# Side chains at a nanobody interface with a DUF4252 protein

The target is a DUF4252 domain-containing protein from unclassified Ignavibacteria.

Target sequence: MKYGKFLVIFIILFTFSAFAQNEYSKEPGYFNFGDLSMFEQGDGVTEVFLESNILQLVATVTEDEEPELSAMLNGLQLVKVNVFEVSDKNENGLRNKIDDLDKKLVSQKWDRIVRTKGGEEVVNVYIKTSGKKDIEGLVVTTLDKSGEAVFVNIVGIIDLKKIGKLGAKFDIPTLDKIDKQ

Starting nanobody, numbered sequentially along the chain: QVQLQESGGGLVQTGGSLRLSCKASGRTFFLLTMAWSRQAPGKQREFVASIQLVRGYTYYSGSVKGRFTVSRDNAKETVYLQMNDLKPEDSAVYYCAADRGLRDDDDLSKYDYWGRGTQVTVSS

Predicted starting complex, target first:
């Protein structure tokens, strides 16, 4: 029924990520994945970079059908997603990057709430909290040996109960998987 | 998709102790707060204690503070309620609840997952 792939809003014709990353570096929920260019082989690369102006526009057009998702979108500053096709050539590099990011995230006081160990599928989820009540950042790293590796950073006020709907709205399957986890 | 199973209830004398357990199963990865509540016959369900699973922050109702201790074992996906110095007014069905958010208050309306309950009876 739904054509999620046709409804995905790709705003990645020409993102100048270095400039945008510097703008967000002061946000507690922002995380810089570093250089991912070595994984950009072929045409199997997707980048999503949605800032608050676009997120608020999507919230407005979403309000009637999905008001709870619309409310969350209005509280977000950034949705950043990088997707890489996994092959025998890049798998070990991607696994090493995920491990390095885990160490960096923990050293920067992110709380790890999901970590799978070994196997064909890796899923890691980290939150950045403020006080005892607020989640201000989300990082998800995943790798499916026979599919894709996905790196997600969401900045803003996070409600984990609505993350699956966010993933469905923007055709980000990793976020749907996190809701099923 | 989350199932919560309480155990450890029973009959105990005033001044005695019990430990309740709540085992979570299913899609437990994103549970961030677990809580204990209780309901005596003819009364409203009341908050007892909660624990945030990531950093271990706890919150207690005034009526149990100092007597009850909530704790967690994340590897076993289990939360405990140690109840000491039990009084007849502690008699109730005790329920485990869970939420995918951070909670530091007594607002039971925010908990999406609930167990079936375990009876605690404190005799004089």
């Amino acid at each position: 029924m739904k054509y999620g792939k046709f409804l995905v809003i790709f705003i990645i014709l020409f993102t100048f990520s270095a400039f945008a990353q510097n703008e967000y570096s002061k946000e507690p929920g922002y995380f810089n994945f570093g250089d991912l260019s070595m994984f950009e082989q072929g045409d199997g690369v997707t980048e999503v970079f949605l800032e608050s102006n676009i997120l608020q526009l999507v919230a407005t057009v979403t309000e009637d059908e999905e008001p709870e998702l619309s409310a969350m979108l209005n509280g977000l500053q950034l949705v950043k997603v990088n997707v890489f096709e996994v092959s025998d050539k890049n798998e070990n590099g991607l696994r090493n990057k995920i491990d390095d990011l885990d160490k960096k995230l923990v050293s920067q006081k992110w709380d790890r709430i999901v970590r799978t160990k070994g196997g064909e599928e890796v899923v890691n989820v980290y939150i950045k909290t403020s006080g005892k009540k607020d989640i201000e950042g989300l990082v998800v790293t995943t790798l499916d040996k026979s599919g894709e590796a996905v790196f997600v950073n969401i900045v803003g006020i996070i409600d984990l109960k609505k993350i699956g709907k966010l993933g469905a709205k923007f055709d980000i399957p990793t976020l749907d998987k996190i809701d099923k986890q | 998709q989350v199932q919560l199973q309480e155990s450890g209830g029973g009959l105990v004398q005033t001044g005695g102790s019990l430990r309740l357990s709540c085992k979570a199963s299913g899609r437990t990865f994103f549970l961030l707060t677990m809580a204990w509540s209780r309901q005596a016959p003819g009364k409203q369900r009341e908050f007892v204690a909660s624990i945030q699973l990531v950093r271990g922050y706890t919150y207690y109702s005034g009526s149990v503070k100092g007597r009850f201790t909530v704790s967690r074992d994340n590897a076993k996906e289990t939360v405990y309620l140690q109840m000491n110095d039990l009084k007849p007014e502690d008699s109730a069905v005790y329920y485990c609840a869970a939420d995918r958010g951070l909670r530091d208050d007594d607002d039971l309306s925010k908990y999406d997952y609930w167990g079936r309950g375990t009876q605690v009876t404190v005799s004089s």

All structures and binding effects here are predicted by computer rather than measured in a laboratory.

## The contacts with D111 and K161

The first variant is R55H+R100M. The binder's R55, in CDR2, forms a salt bridge with target D111, while R100, in CDR3, bridges to target D179 and lies against K161. Predicted binding is stronger, and this variant becomes the incumbent. H55 hydrogen-bonds to D111, M100 meets target L160, and binder L32 gains contact with target I127. Methionine may suit a spot beside a leucine and a lysine better than a positive charge does, though either substitution could explain the gain.

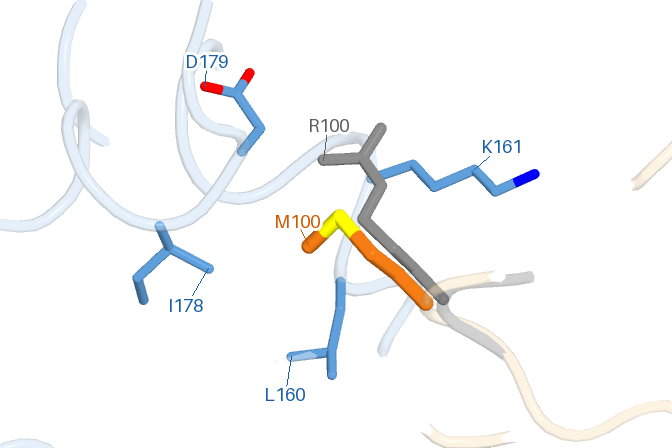
R100M near target L160, K161, I178 and D179, with the old side chain gray, the new one orange and target residues blue. Dashes in these pictures mark polar contacts in a single prediction; only those that persist from model to model count as bonds in the text.

H55Y+M100F revisits both positions, replacing the hydrogen-bond partner of D111 and the neighbor of L160. It scores far below the incumbent. No reliable binding pose emerges; the bulkier aromatic rings may fit poorly at one site or both.

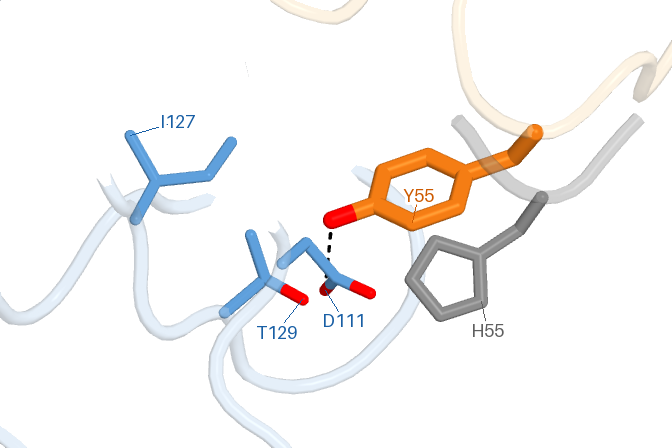
H55Y beside target D111, I127 and T129.

H55G+D99A removes the same histidine along with a CDR3 salt bridge to target K161. The modelled interaction gets much weaker. The pose is uncertain, and losing either polar contact could be responsible.

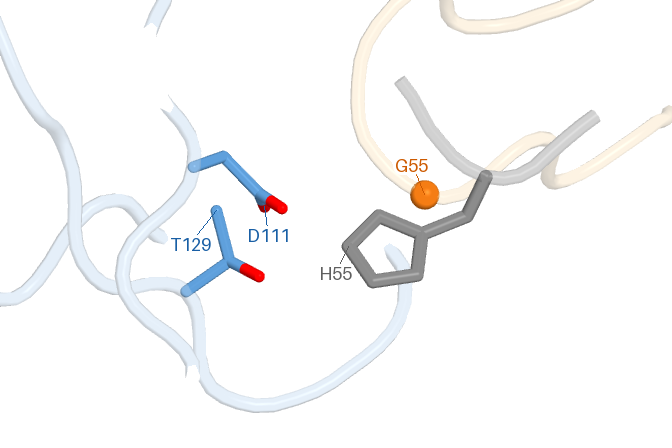
H55G with target D111 and T129.

## The hydrophobic patch and the K132 loop

F29S replaces a CDR1 ring that rests on target V114. This variant ranks higher and becomes the incumbent. S29 only grazes target I113 and V114, while binder L32 trades I113 for I135 and binder L102 adds D134. A smaller residue may let the loops settle more favorably.

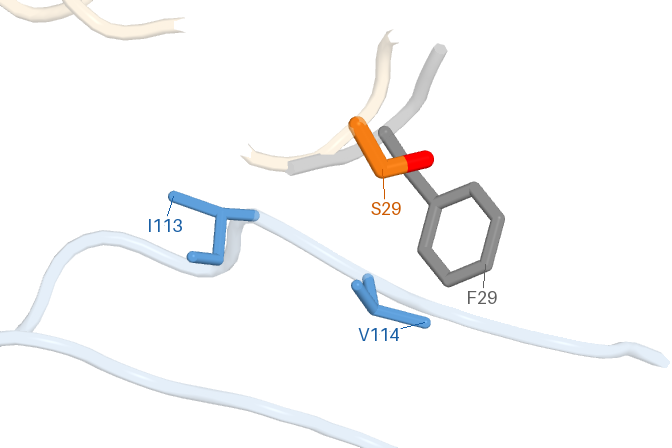
F29S near target I113 and V114.

L102V+D104Q alters CDR3, where L102 nestles among target T129, K132, K133, D134 and I135, and D104 touches K132 and K133. Predicted binding is much weaker. V102 retains only K133 and I135, and Q104 only K132. Valine probably has too little reach, and removing a negative charge beside lysines may add to the cost.

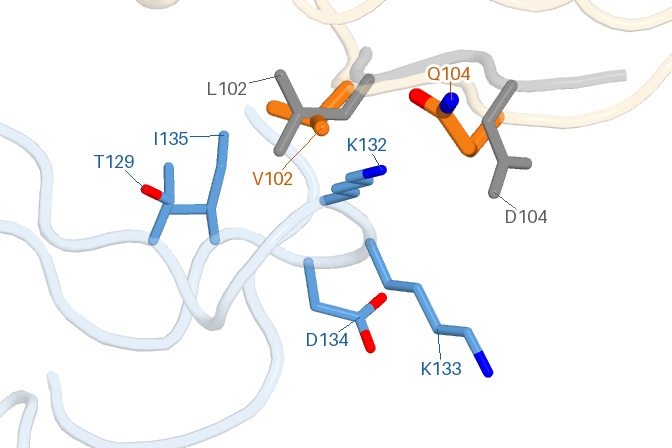
L102V+D104Q with target T129 and K132 through I135.

Next is F30I+Q52M. In CDR1, F30 covers a hydrophobic patch of target I113, V114, V125, L160 and I178; in CDR2, Q52 hydrogen-bonds to the backbone of target K132. The pair ranks far lower. It cannot be placed with confidence, perhaps because isoleucine covers less surface or because methionine cannot replace the amide's hydrogen bond.

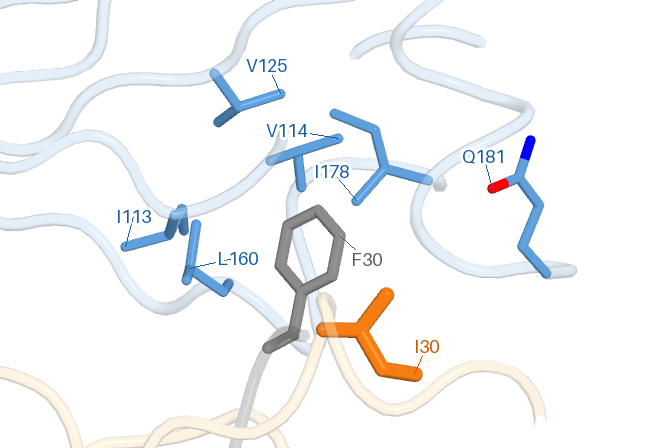
F30I among target I113, V114, V125, L160, I178 and Q181.

F30R+L102I changes the ring on that patch and the leucine between target T129 and I135. The modelled interaction becomes far weaker. There is no dependable pose to inspect, but burying a charge among hydrophobic residues is usually costly, and isoleucine branches differently from leucine.

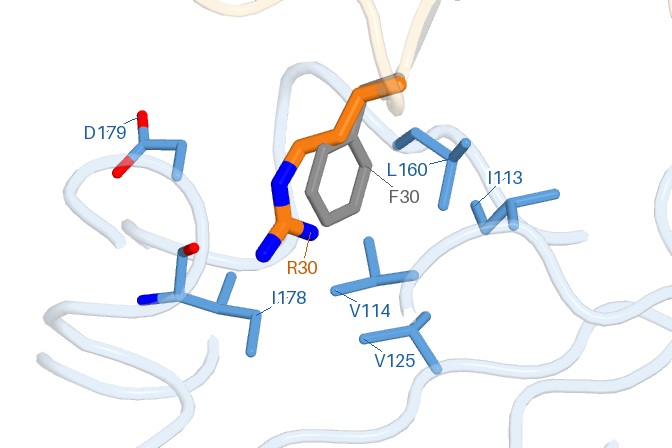
F30R laid onto the earlier design's pose, with target I113, V114, V125, L160, I178 and D179.

Q52I+L102Q replaces both the hydrogen-bond partner of target K132 and the leucine beside that loop. It scores well below the incumbent. The pose is unresolved. Each position may need its original chemistry: an amide for the backbone, a hydrocarbon for I135 and the lysine stems.

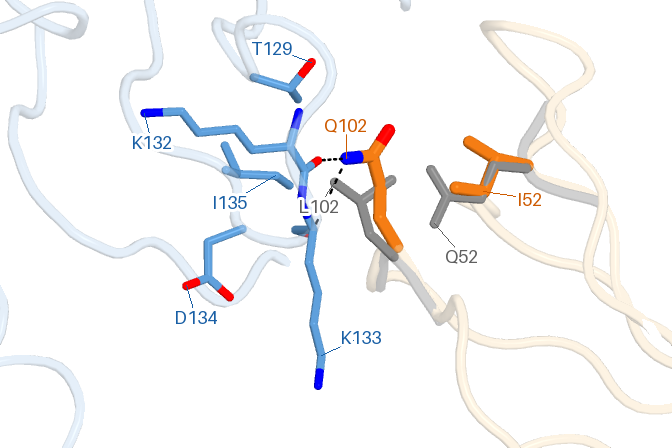
Q52I+L102Q near target T129 and K132 through I135.

In L102G+R103W, the binder gives up that leucine's contacts and an arginine lying close to the like-charged target K161. Predicted binding falls sharply. No convincing complex forms, so any relief from repulsion may be outweighed by the missing leucine or the bulky tryptophan.

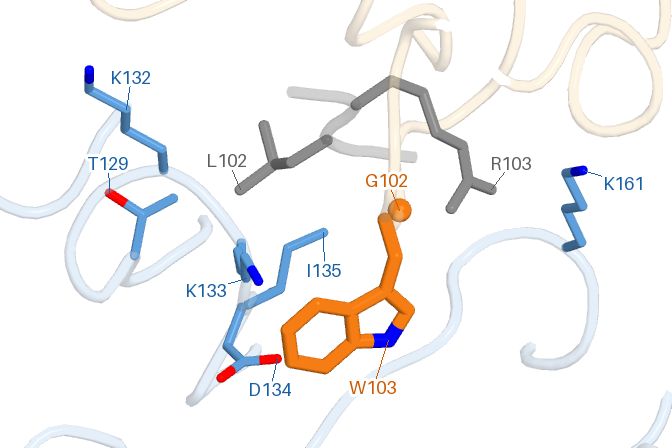
L102G+R103W laid onto the earlier design's pose, with target T129, K132 through I135, and K161.

D99T+D112G removes the CDR3 aspartates that form salt bridges with target K161. The variant ranks much lower. Its placement is uncertain; the lysine may need an acidic partner, or glycine may loosen the base of the binder's loop.

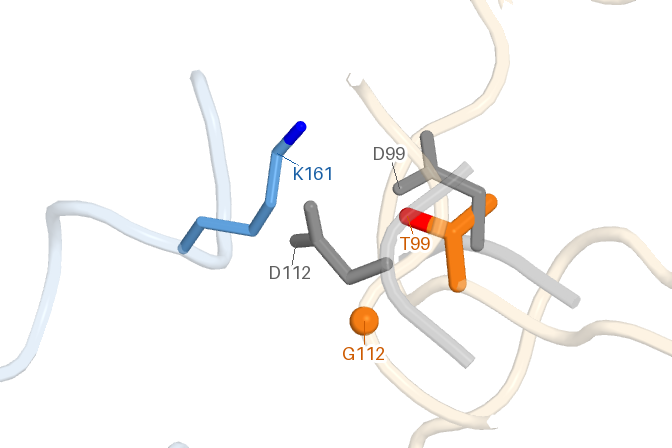
D99T+D112G around target K161.

## CDR1, CDR2 and the target's C-terminal tail

S29Q lengthens the serine that skims target I113 and V114. Predicted binding is essentially unchanged, and the incumbent keeps S29. Q29 reaches V114, and binder R27 gains a hydrogen bond to the backbone of target K177. Extra contacts evidently need not bring a net benefit.

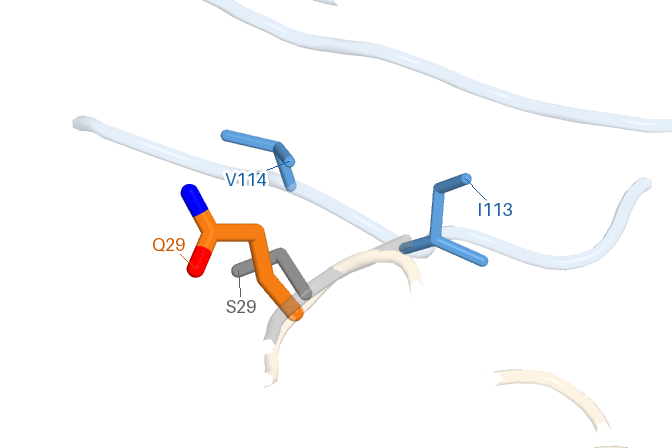
S29Q beside target I113 and V114.

Y57G strips away a CDR2 ring that lies against target K132. The modelled interaction is much weaker. G57 scarcely reaches the lysine, and binder L102 loses target D134. The tyrosine probably supports the lysine's long side chain, although glycine's flexibility could also matter.

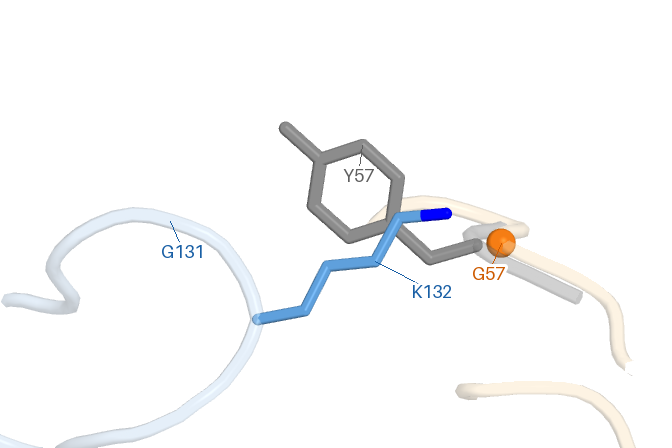
Y57G with target G131 and K132.

R27P+D99V replaces a CDR1 arginine that hydrogen-bonds to the backbone of target K180 and Q181, plus an aspartate bridging to target K161. It scores above the incumbent and takes its place. P27 rests against K180, V99 only brushes K161, and binder F30 adds target D179. Binder L32 loses I127 and I135, and M100 loses L160. These contacts do not readily explain the gain, though proline may stiffen CDR1. The D99 salt bridge is dispensable in this combination, which casts more suspicion on H55G and D112G in the earlier pairs.

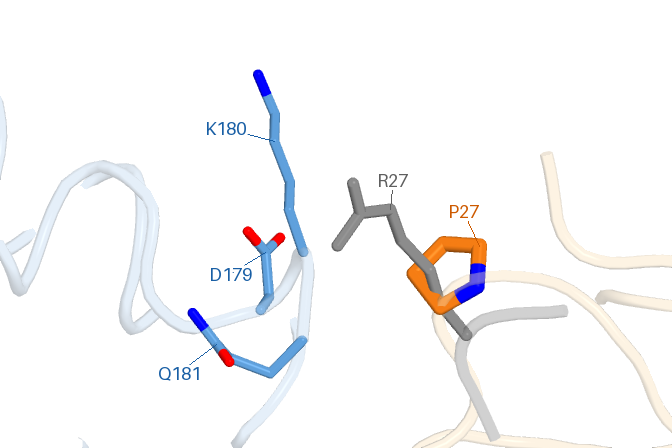
R27P beside target D179, K180 and Q181.

S29T+F30Q acts on CDR1, where S29 now hydrogen-bonds to the backbone of target Q181 and F30 still spans the hydrophobic patch. The variant ranks far below the incumbent. It yields no trustworthy pose. A polar amide on that patch is the likelier problem, although threonine's effect is not isolated.

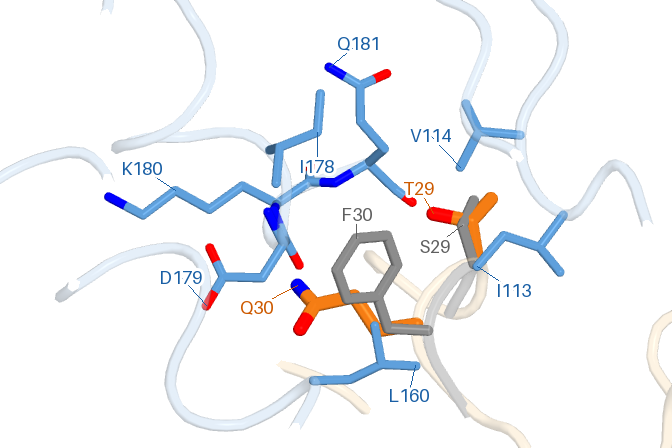
S29T+F30Q laid onto the earlier design's pose, with target I113, V114, L160 and I178 through Q181.

S29D+L102S changes the same partner of Q181 and the leucine touching target T129, K132, K133 and I135. Predicted binding is far weaker. With the pose in doubt, either explanation is plausible: serine lacks leucine's nonpolar bulk, and aspartate could repel the target's terminal carboxylate.

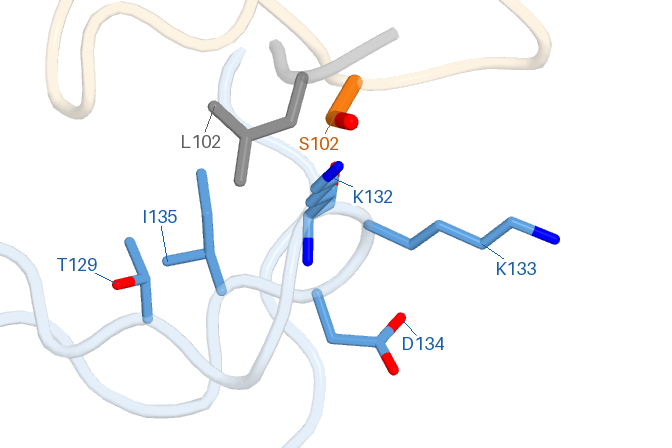
L102S laid onto the earlier design's pose, with target T129 and K132 through I135.

Y57W enlarges the ring against target K132. It scores much lower than the incumbent. W57 keeps K132 and adds target G131, so lost contact does not explain the result. Since glycine also fares badly, tyrosine's particular shape or hydroxyl may matter.

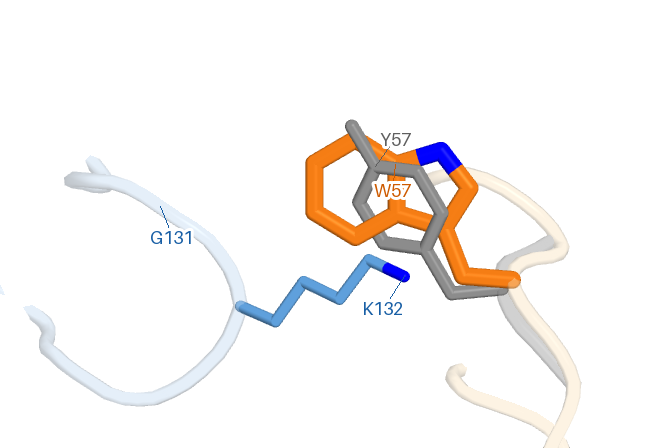
Y57W near target G131 and K132.

V54T puts a hydroxyl in place of a methyl on the CDR2 valine touching target D111. The modelled interaction gets weaker. T54 loses that contact and only grazes target I127, suggesting that nonpolar packing suits this position even beside an acid.

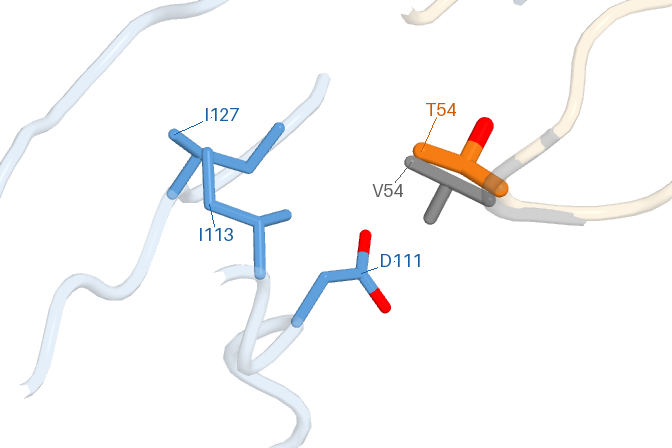
V54T with target D111, I113 and I127.

## The whole interface

The best design carries R27P+F29S+R55H+D99V+R100M. It ranks far higher than the starting nanobody, and its interface is predicted with confidence.

Final sequence: QVQLQESGGGLVQTGGSLRLSCKASGPTSFLLTMAWSRQAPGKQREFVASIQLVHGYTYYSGSVKGRFTVSRDNAKETVYLQMNDLKPEDSAVYYCAAVMGLRDDDDLSKYDYWGRGTQVTVSS

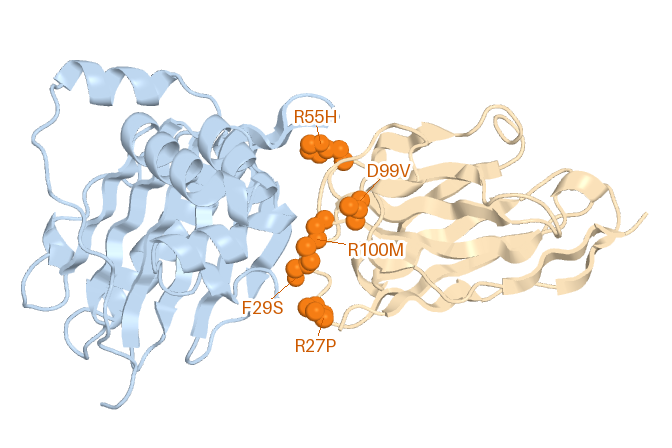
The final complex, with the target pale blue, the binder pale orange and side chains that differ from the start as orange spheres.

The predictions favor a binder that holds the target through F30 on the hydrophobic patch around I113, V114, V125, L160 and I178, and through L102 between T129 and I135. Every variant replacing either residue scores far lower, though each also carries a second substitution.

Around these, the models favor Q52 for the backbone of target K132, Y57 against its side chain and D104 near K132 and K133. Target D111 is well served by a hydrogen-bonding H55 and a nonpolar V54, and target K161 by the acidic D112 with M100 alongside. Single substitutions support Y57 and V54 directly; the other preferences in this group rest on paired changes.

Toward the target's tail, serine or glutamine at binder position 29 is preferred to phenylalanine, and P27 is favored together with V99. The predictions argue against shrinking or adding polarity to positions 30 and 102, swapping Y57 for glycine or tryptophan, putting threonine at 54, or removing D99 and D112 together.